# Side-Chain Recognition Between a Minibinder and a RelE/ParE Family Toxin

The target was a type II toxin-antitoxin system RelE/ParE family toxin from Bacteroidota, with the sequence: MDIKFRDTLLADLYTGKSVADKRFKSNKRLIEKYVKTVNKLKYATRIEDLFRLNSLNYEKLIGDRAGFSSVRIDDKYRLIFEEVADPETQQVILLFLEEISNHYS

The starting design was a minibinder of 92 residues: MPSAAEYFIEQFVRLAAALGLSEEEARKRAEEIVKRLREAKAKGASLSELIKLLYYGSYDFFDKAPKSYNARMQLRDFLKEAAKRIREIVDD

Computed backbone of the complex, before any changes:
């Protein structure tokens, strides 16, 4: 599925550029887990392929966050994204990566 | 009654103003988006390709908006509604 980054932090982490964000600065293992997570989204053919990847813990968010989804990066962080679907076929055509969120927030 | 394209442009400008962005720059961007969608349709672009163009053009402009949850939700809701009407927007 096509991937688009909402901001430069998410893109820089994926491409290996230096970042100032203290959560990731000098945390090579966390950056590697983030990159692996994005690759699992990128190489999935359909959104349903994510449901079987237990390590992702795919969730559709509800309530005040309806319309966003999340997958697990590690025990602490999740990747929040918007699923953009074709309104006629309902097939997801683009994943718009929004932010990295603390798992407990 | 405004056309679907005129309605899209007006709502894009209203959202930009609500998020503290220039109305003049927003109008120019919205008009450019409509033009690019119509050109792509004329070249045989699929509905999926048109939706991606809509999202990329809009998010590129709104990247400078506040990153608050409410701002992101307003932008998301606007784009979902625009995507549902994209065939009407590209028709004259």

The site lay across the target's strands and adjoining loops. The strands presented the hydrophobic residues V84, I93, L94 and F96 alongside the charged D2, K4, E82, E98 and E99. The loops contributed R6, the stretch from D64 to F68, and the segment D86, P87 and E88. Helix 3 of the binder covered the hydrophobic strand residues, while helix 4 met the target's D64 to F68 loop and several of its glutamates.

Nothing was measured in an assay; all structures and effects on binding were predicted by a model. Each mutant carried one substitution, chosen by a script, and was compared with the parent sequence, meaning the best design up to that point.

## The end of helix 3 and the loop beside target R6

Our calculations indicated that D63E was neutral toward complex formation with the target. Binder D63, in the loop between helices 3 and 4, had only grazed target R6, and the longer glutamate made no lasting contact. An acid near an arginine can form a salt bridge, but the extra reach did not produce one here. The starting design remained the parent sequence.

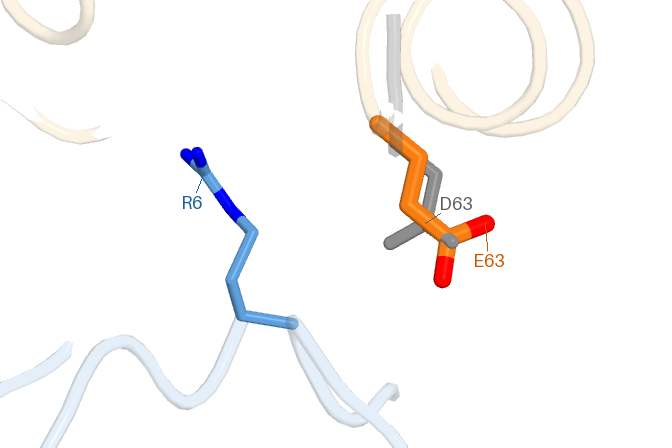
D63E beside target R6, with the old side chain in gray, the new one in orange and the target residue in blue. Only one of the repeated predictions is pictured each time, with dashes for its possible hydrogen bonds; the description keeps to bonds found in a majority of the models.

Under Y59H, predicted binding was preserved. The helix 3 tyrosine had rested against target R6 and F96 and formed a hydrogen bond to E82. Histidine retained only the contact with F96, and elsewhere binder S48 lost its hydrogen bond to target D86. The tyrosine's polar contact thus appeared dispensable in this background, but with nothing gained, Y59 stayed.

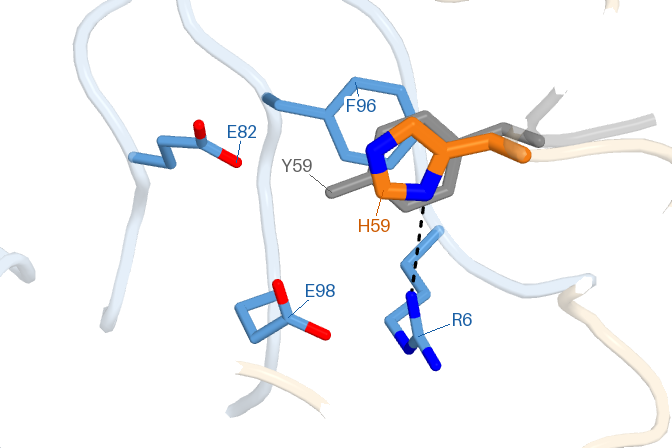
Y59H with target R6, E82, F96 and E98.

Our reading of the prediction for Y59P was that it probably made no real difference to affinity. Proline likewise kept target F96 while giving up R6 and E82. Binder L47 and L75 picked up contacts with target P87 and R6, respectively, and binder Y56 left target L94. Proline usually disturbs a helix, and its place near the end of helix 3 may have limited the cost. It was not adopted.

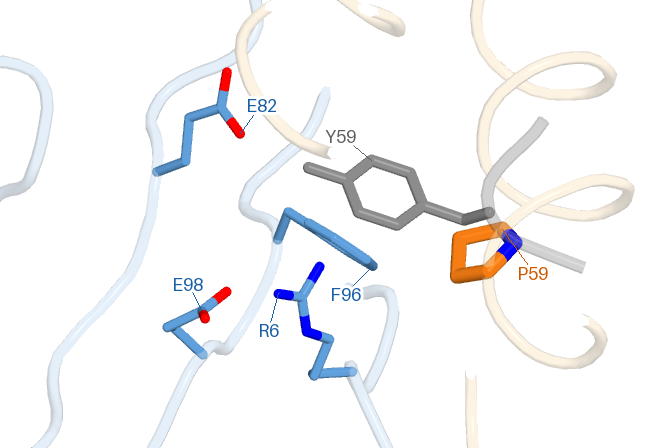
Y59P with target R6, E82, F96 and E98.

## The first strand and the edge at target E88

Y56D was calculated to disfavor complex formation. The tyrosine, on helix 3, had lain against target K4 and L94, whereas aspartate only brushed K4. The hydrogen bond from binder S48 to target D86 and the contact of binder K52 with target I93 also disappeared. A broad ring can cover both a leucine and the hydrocarbon stem of a lysine, and a short acid apparently could not replace it, despite the complementary charge nearby. The tyrosine was retained.

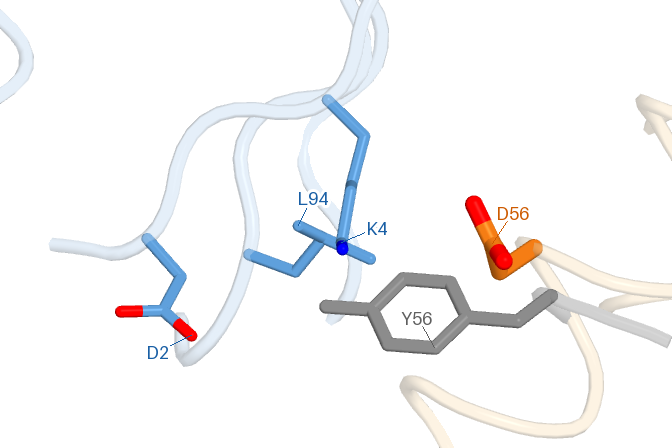
Y56D with target D2, K4 and L94.

Modelled binding was impaired by R87I, which was set aside. The arginine on helix 4 had formed a salt bridge with target E88, an interaction unavailable to isoleucine. Loss of that pairing was a plausible cause, but the mutant could not be placed reliably on the target, so its contacts, and with them the explanation, remained uncertain.

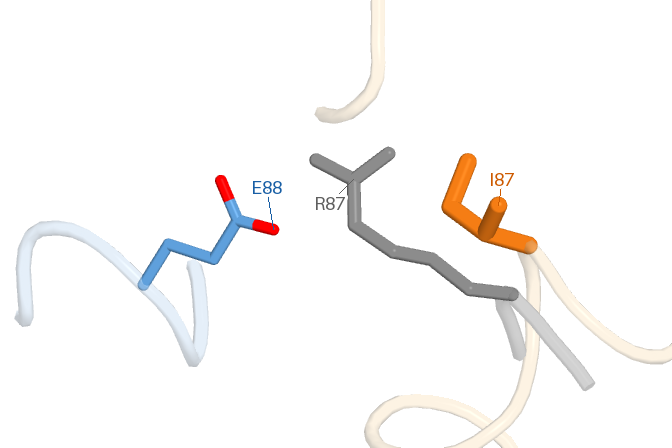
R87I with target E88.

## The backbone of the connecting loop

The prediction for D63P pointed to a probable gain in affinity. Where aspartate had made only a glancing contact with target R6, the backbone at the new proline formed a hydrogen bond to it. Binder Y56 also gained contact with target F96, and binder K64 with target D7. In exchange, binder Y69 lost its hydrogen bond to the backbone of target D64, and binder M73 left target F68.

Proline restricts backbone rotation and may have held the loop in a shape suited to the target. Since glutamate at this position had been neutral, conformation seemed to count for more than the reach of an acidic side chain. D63P entered the parent sequence.

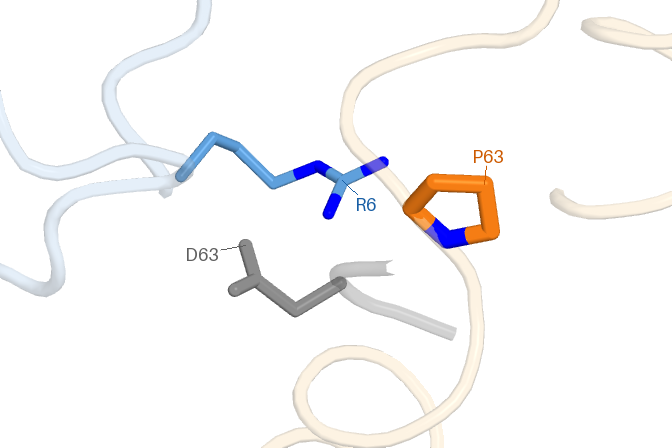
D63P with target R6.

## Helix 4 along the target's D64 to F68 loop

Our calculations indicated that R76E disfavored the complex. In the new parent sequence, binder R76 donated hydrogen bonds to the backbone of target A66 and G67 and lay against G67 and E82. Glutamate lost these interactions and placed a negative charge close to E82. Repulsion and the missing donor probably both contributed. New contacts from binder R72 to target F68 and the D64 backbone did not make up the difference, and R76 was kept.

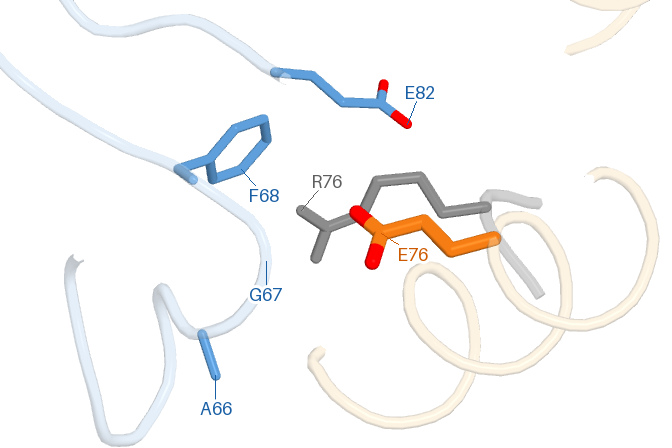
R76E with target A66, G67, F68 and E82.

With M73R, predicted binding improved. Methionine had scarcely reached target A66, but arginine settled against it and formed a hydrogen bond to the backbone of target D64. Nearby, binder Y69 gained contact with target I80, and binder R72 with target F68. Arginine combines a long hydrocarbon stem with a hydrogen-bond-donating tip, which likely suited a loop offering backbone carbonyls. M73R was carried forward together with D63P.

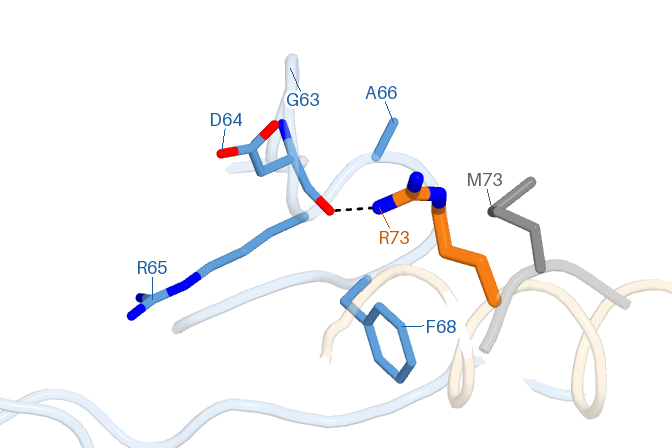
M73R with target G63, D64, R65, A66 and F68.

## Helix 3 over the hydrophobic strands

As modelled, Y55K probably left affinity about where it was. Binder Y55 had covered target V84 and F96. Lysine kept the V84 contact and formed a salt bridge with target E82, while binder K52 took over from Y56 against target L94. The new ion pair may have compensated for the lost ring, and the parent sequence was left unchanged.

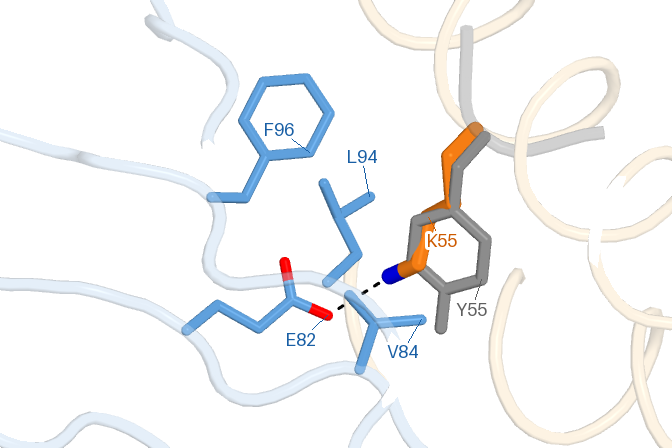
Y55K with target E82, V84, L94 and F96.

Y55A strongly disfavored complex formation in our calculations. Alanine reached neither V84 nor F96 of the target and only skimmed L94. Farther away, binder Y69 lost its packing against target I80 and E99. Taken with the lysine mutant, this suggested that position 55 needed a side chain long enough to engage the strands, though not necessarily an aromatic one. The mutant was discarded.

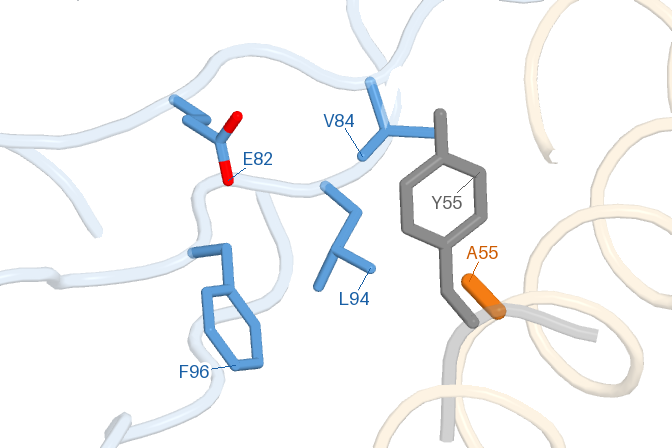
Y55A with target E82, V84, L94 and F96.

Computed binding was severely impaired under I51K, which was also dropped. The isoleucine had fitted against target D86, P87 and I93. Lysine kept D86 and formed salt bridges with it and with E88, but gave up P87 and I93. Binder R76 gained a salt bridge to target E82, while binder L47, S48 and R72 lost interactions with target E88, I93 and E99, respectively.

Surface ion pairs must compete with water and often return less than well-buried hydrocarbon. The likely lesson was that position 51 depended on its nonpolar fit, however acidic its surroundings.

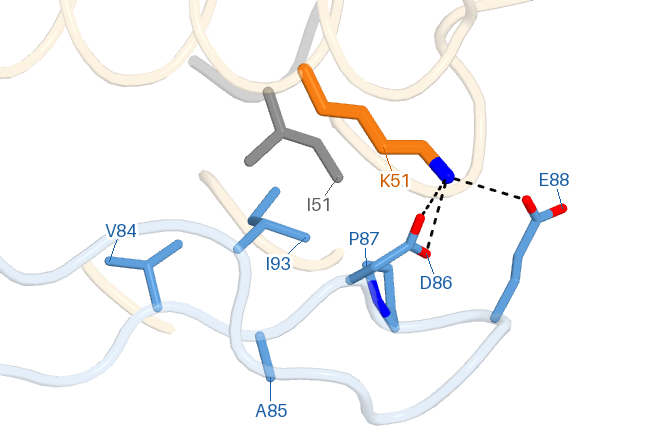
I51K with target V84, D86, P87, E88 and I93.

## The rim at the target's D86 to E88 loop

We read the prediction for K84W as a probable loss in affinity. Lysine and tryptophan at this helix 4 position each made only marginal contact with target P87, so the larger side chain added no packing. Binder R72 lost its contact with target F68, but the contacts offered no clear explanation of the result. K84 was retained.

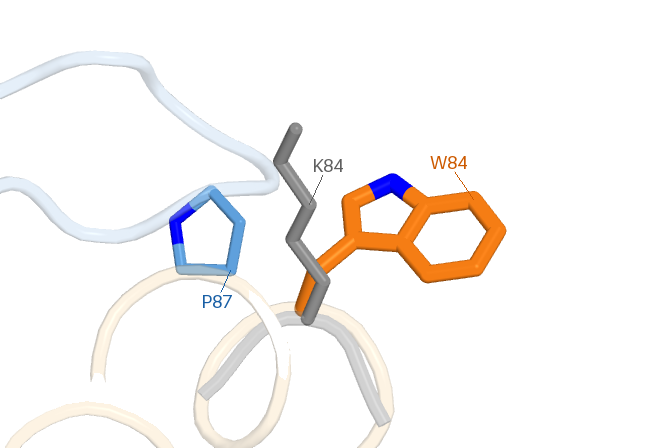
K84W with target P87.

L47N was calculated to be neutral toward complex formation. The helix 3 leucine had leaned on target E88, and asparagine only brushed D86 and E88, while binder K84 came into closer contact with target P87. Unlike I51, one helical turn away, this residue seemed to contribute little through its hydrophobicity. The substitution was not carried forward.

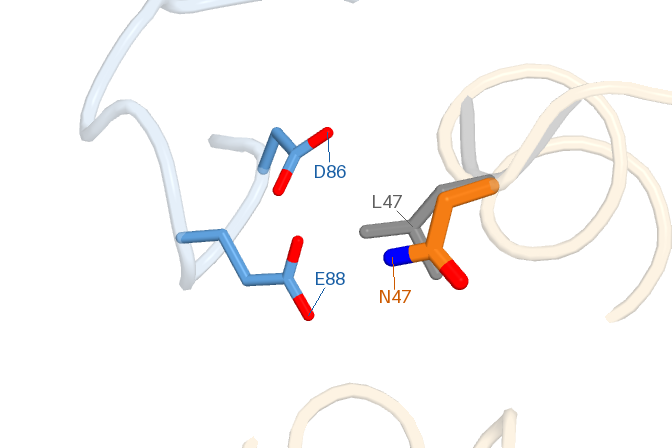
L47N with target D86 and E88.

## Helix 4 against target F68, E98 and E99

Predicted binding was preserved under R72A. The arginine had lain against target F68 and E98 and formed salt bridges with E98 and E99, whereas alanine had no persistent partner. Its neighbors adjusted: binder R73 and R76 gained hydrogen bonds to the backbone of target G63 and A66, respectively, and binder Y69 exchanged target I80 for D64. Either these adjustments offset the loss or the salt bridges had been worth little. The parent sequence kept R72.

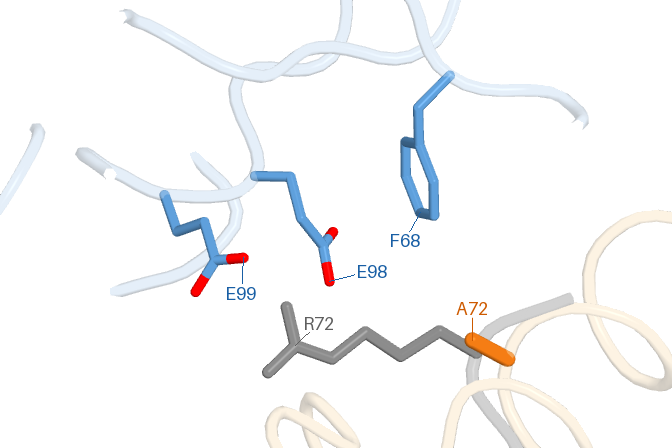
R72A with target F68, E98 and E99.

For Y69W, the model suggested a probable gain in affinity. Tyrosine had contacted target R65, F68, I80 and E99, with a hydrogen bond to E99. Tryptophan gave up that bond but kept all of the packing and extended it to target D64 and E98. No contacts changed elsewhere, so the gain most plausibly came from the larger indole ring spanning more of the surface between loop and strands. Y69W joined D63P and M73R in the parent sequence.

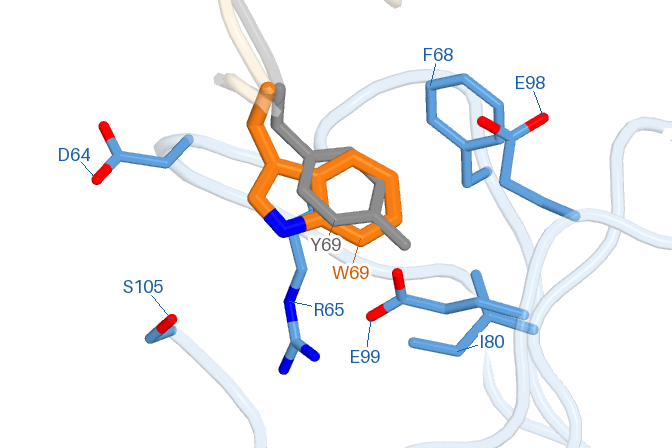
Y69W with target D64, R65, F68, I80, E98 and E99.

## The connecting loop and the helices before it

Our calculations indicated that A65G neither favored nor disfavored the complex. Neither residue at this binder loop position held a contact with the target, although binder K52 gained packing against target D2. Any flexibility added by glycine had no evident consequence, and the alanine stayed.

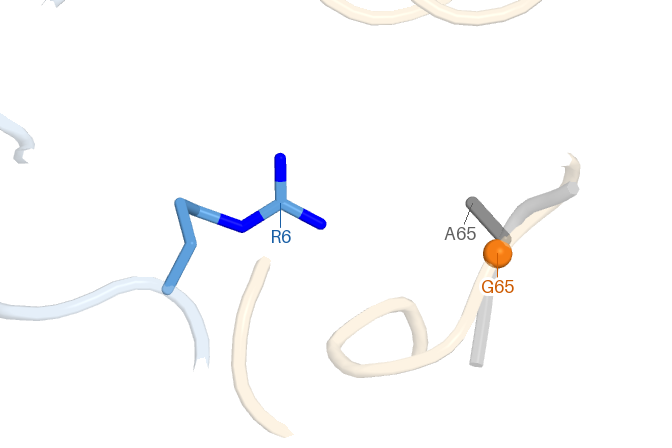
A65G with target R6.

Modelled binding was preserved with R38K. This helix 2 position lay away from the interface, and neither side chain engaged the target. The result was consistent with a remote exchange that conserved the positive charge, and the parent sequence was unchanged.

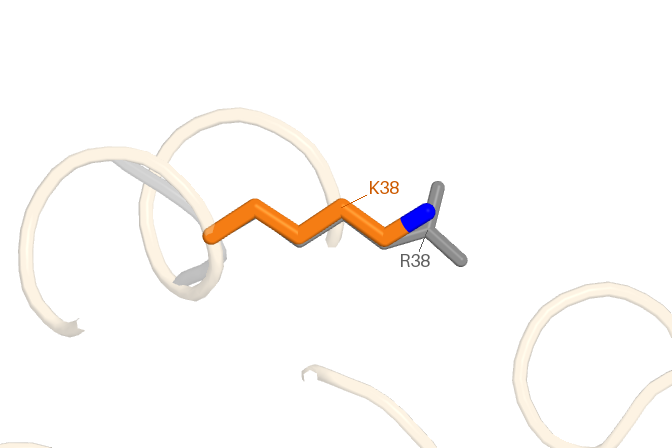
R38K, with no target residue close enough to be drawn.

Our reading of Y59L was a probable loss in predicted affinity. Leucine kept the contact with target F96, and its backbone formed a hydrogen bond to target R6, but the tyrosine's packing against R6 and hydrogen bond to target E82 were gone. Binder Y55 also lost contact with target F96.

Histidine and proline had surrendered the same tyrosine contacts without penalty, so those losses alone could not explain the result. The disturbance of Y55 may have mattered, or Y59 may have become more important in a parent sequence that had since changed. The tyrosine was kept.

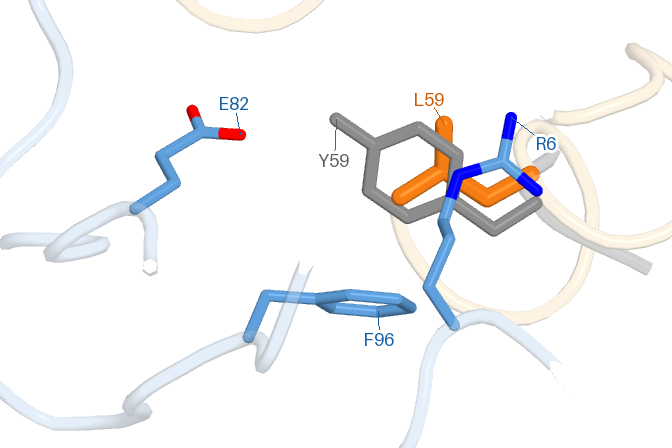
Y59L with target R6, E82 and F96.

## The interface as a whole

The best design was D63P/M73R/Y69W, with the sequence: MPSAAEYFIEQFVRLAAALGLSEEEARKRAEEIVKRLREAKAKGASLSELIKLLYYGSYDFFPKAPKSWNARRQLRDFLKEAAKRIREIVDD

It was predicted to bind far better than the starting design, and its interface was modelled with confidence. In that complex, the loop's backbone hydrogen bond to target R6 came from binder F62, next to the new proline, consistent with an effect of P63 on the shape of the loop.

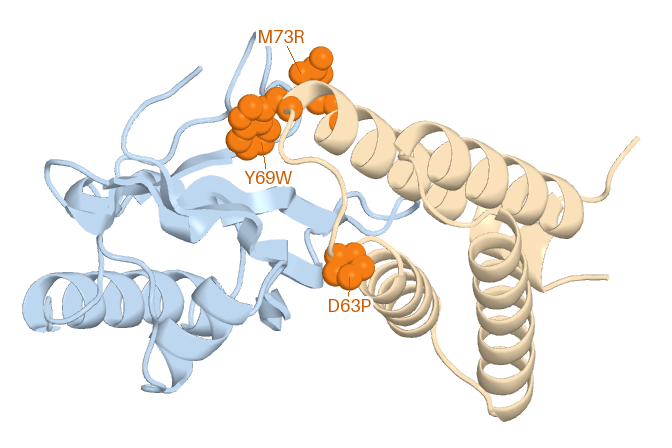
The whole final complex, with the target in pale blue, the binder in pale orange and the side chains of D63P/M73R/Y69W as orange spheres.

On helix 3, the predictions favored substantial side chains over the target's nonpolar surface: a hydrophobic residue at 51 against target P87 and I93, tyrosine or lysine at 55 reaching target V84, and an aromatic ring at 56 across target K4, L94 and F96. Tyrosine was the safest choice at 59, although histidine and proline were tolerated in the starting background. In the connecting loop, proline was preferred at 63.

On helix 4, they favored a large aromatic residue at 69 against target F68 and I80, and arginines at 73 and 76 along the target's D64 to F68 loop and E82. Arginine at 87, opposite target E88, was also preferred, on less certain structural grounds. Binder positions 38, 47, 65 and 72 tolerated the substitutions tried.

The changes to avoid, according to the predictions, were above all truncating position 55 and trading the nonpolar fit at 51 for salt bridges, followed by acids at 56 or 76, leucine at 59, tryptophan at 84 and isoleucine at 87. Despite the site's many acidic residues, close packing and hydrogen bonds involving the loop backbones accompanied the predicted gains, and an added salt bridge was no assurance of one.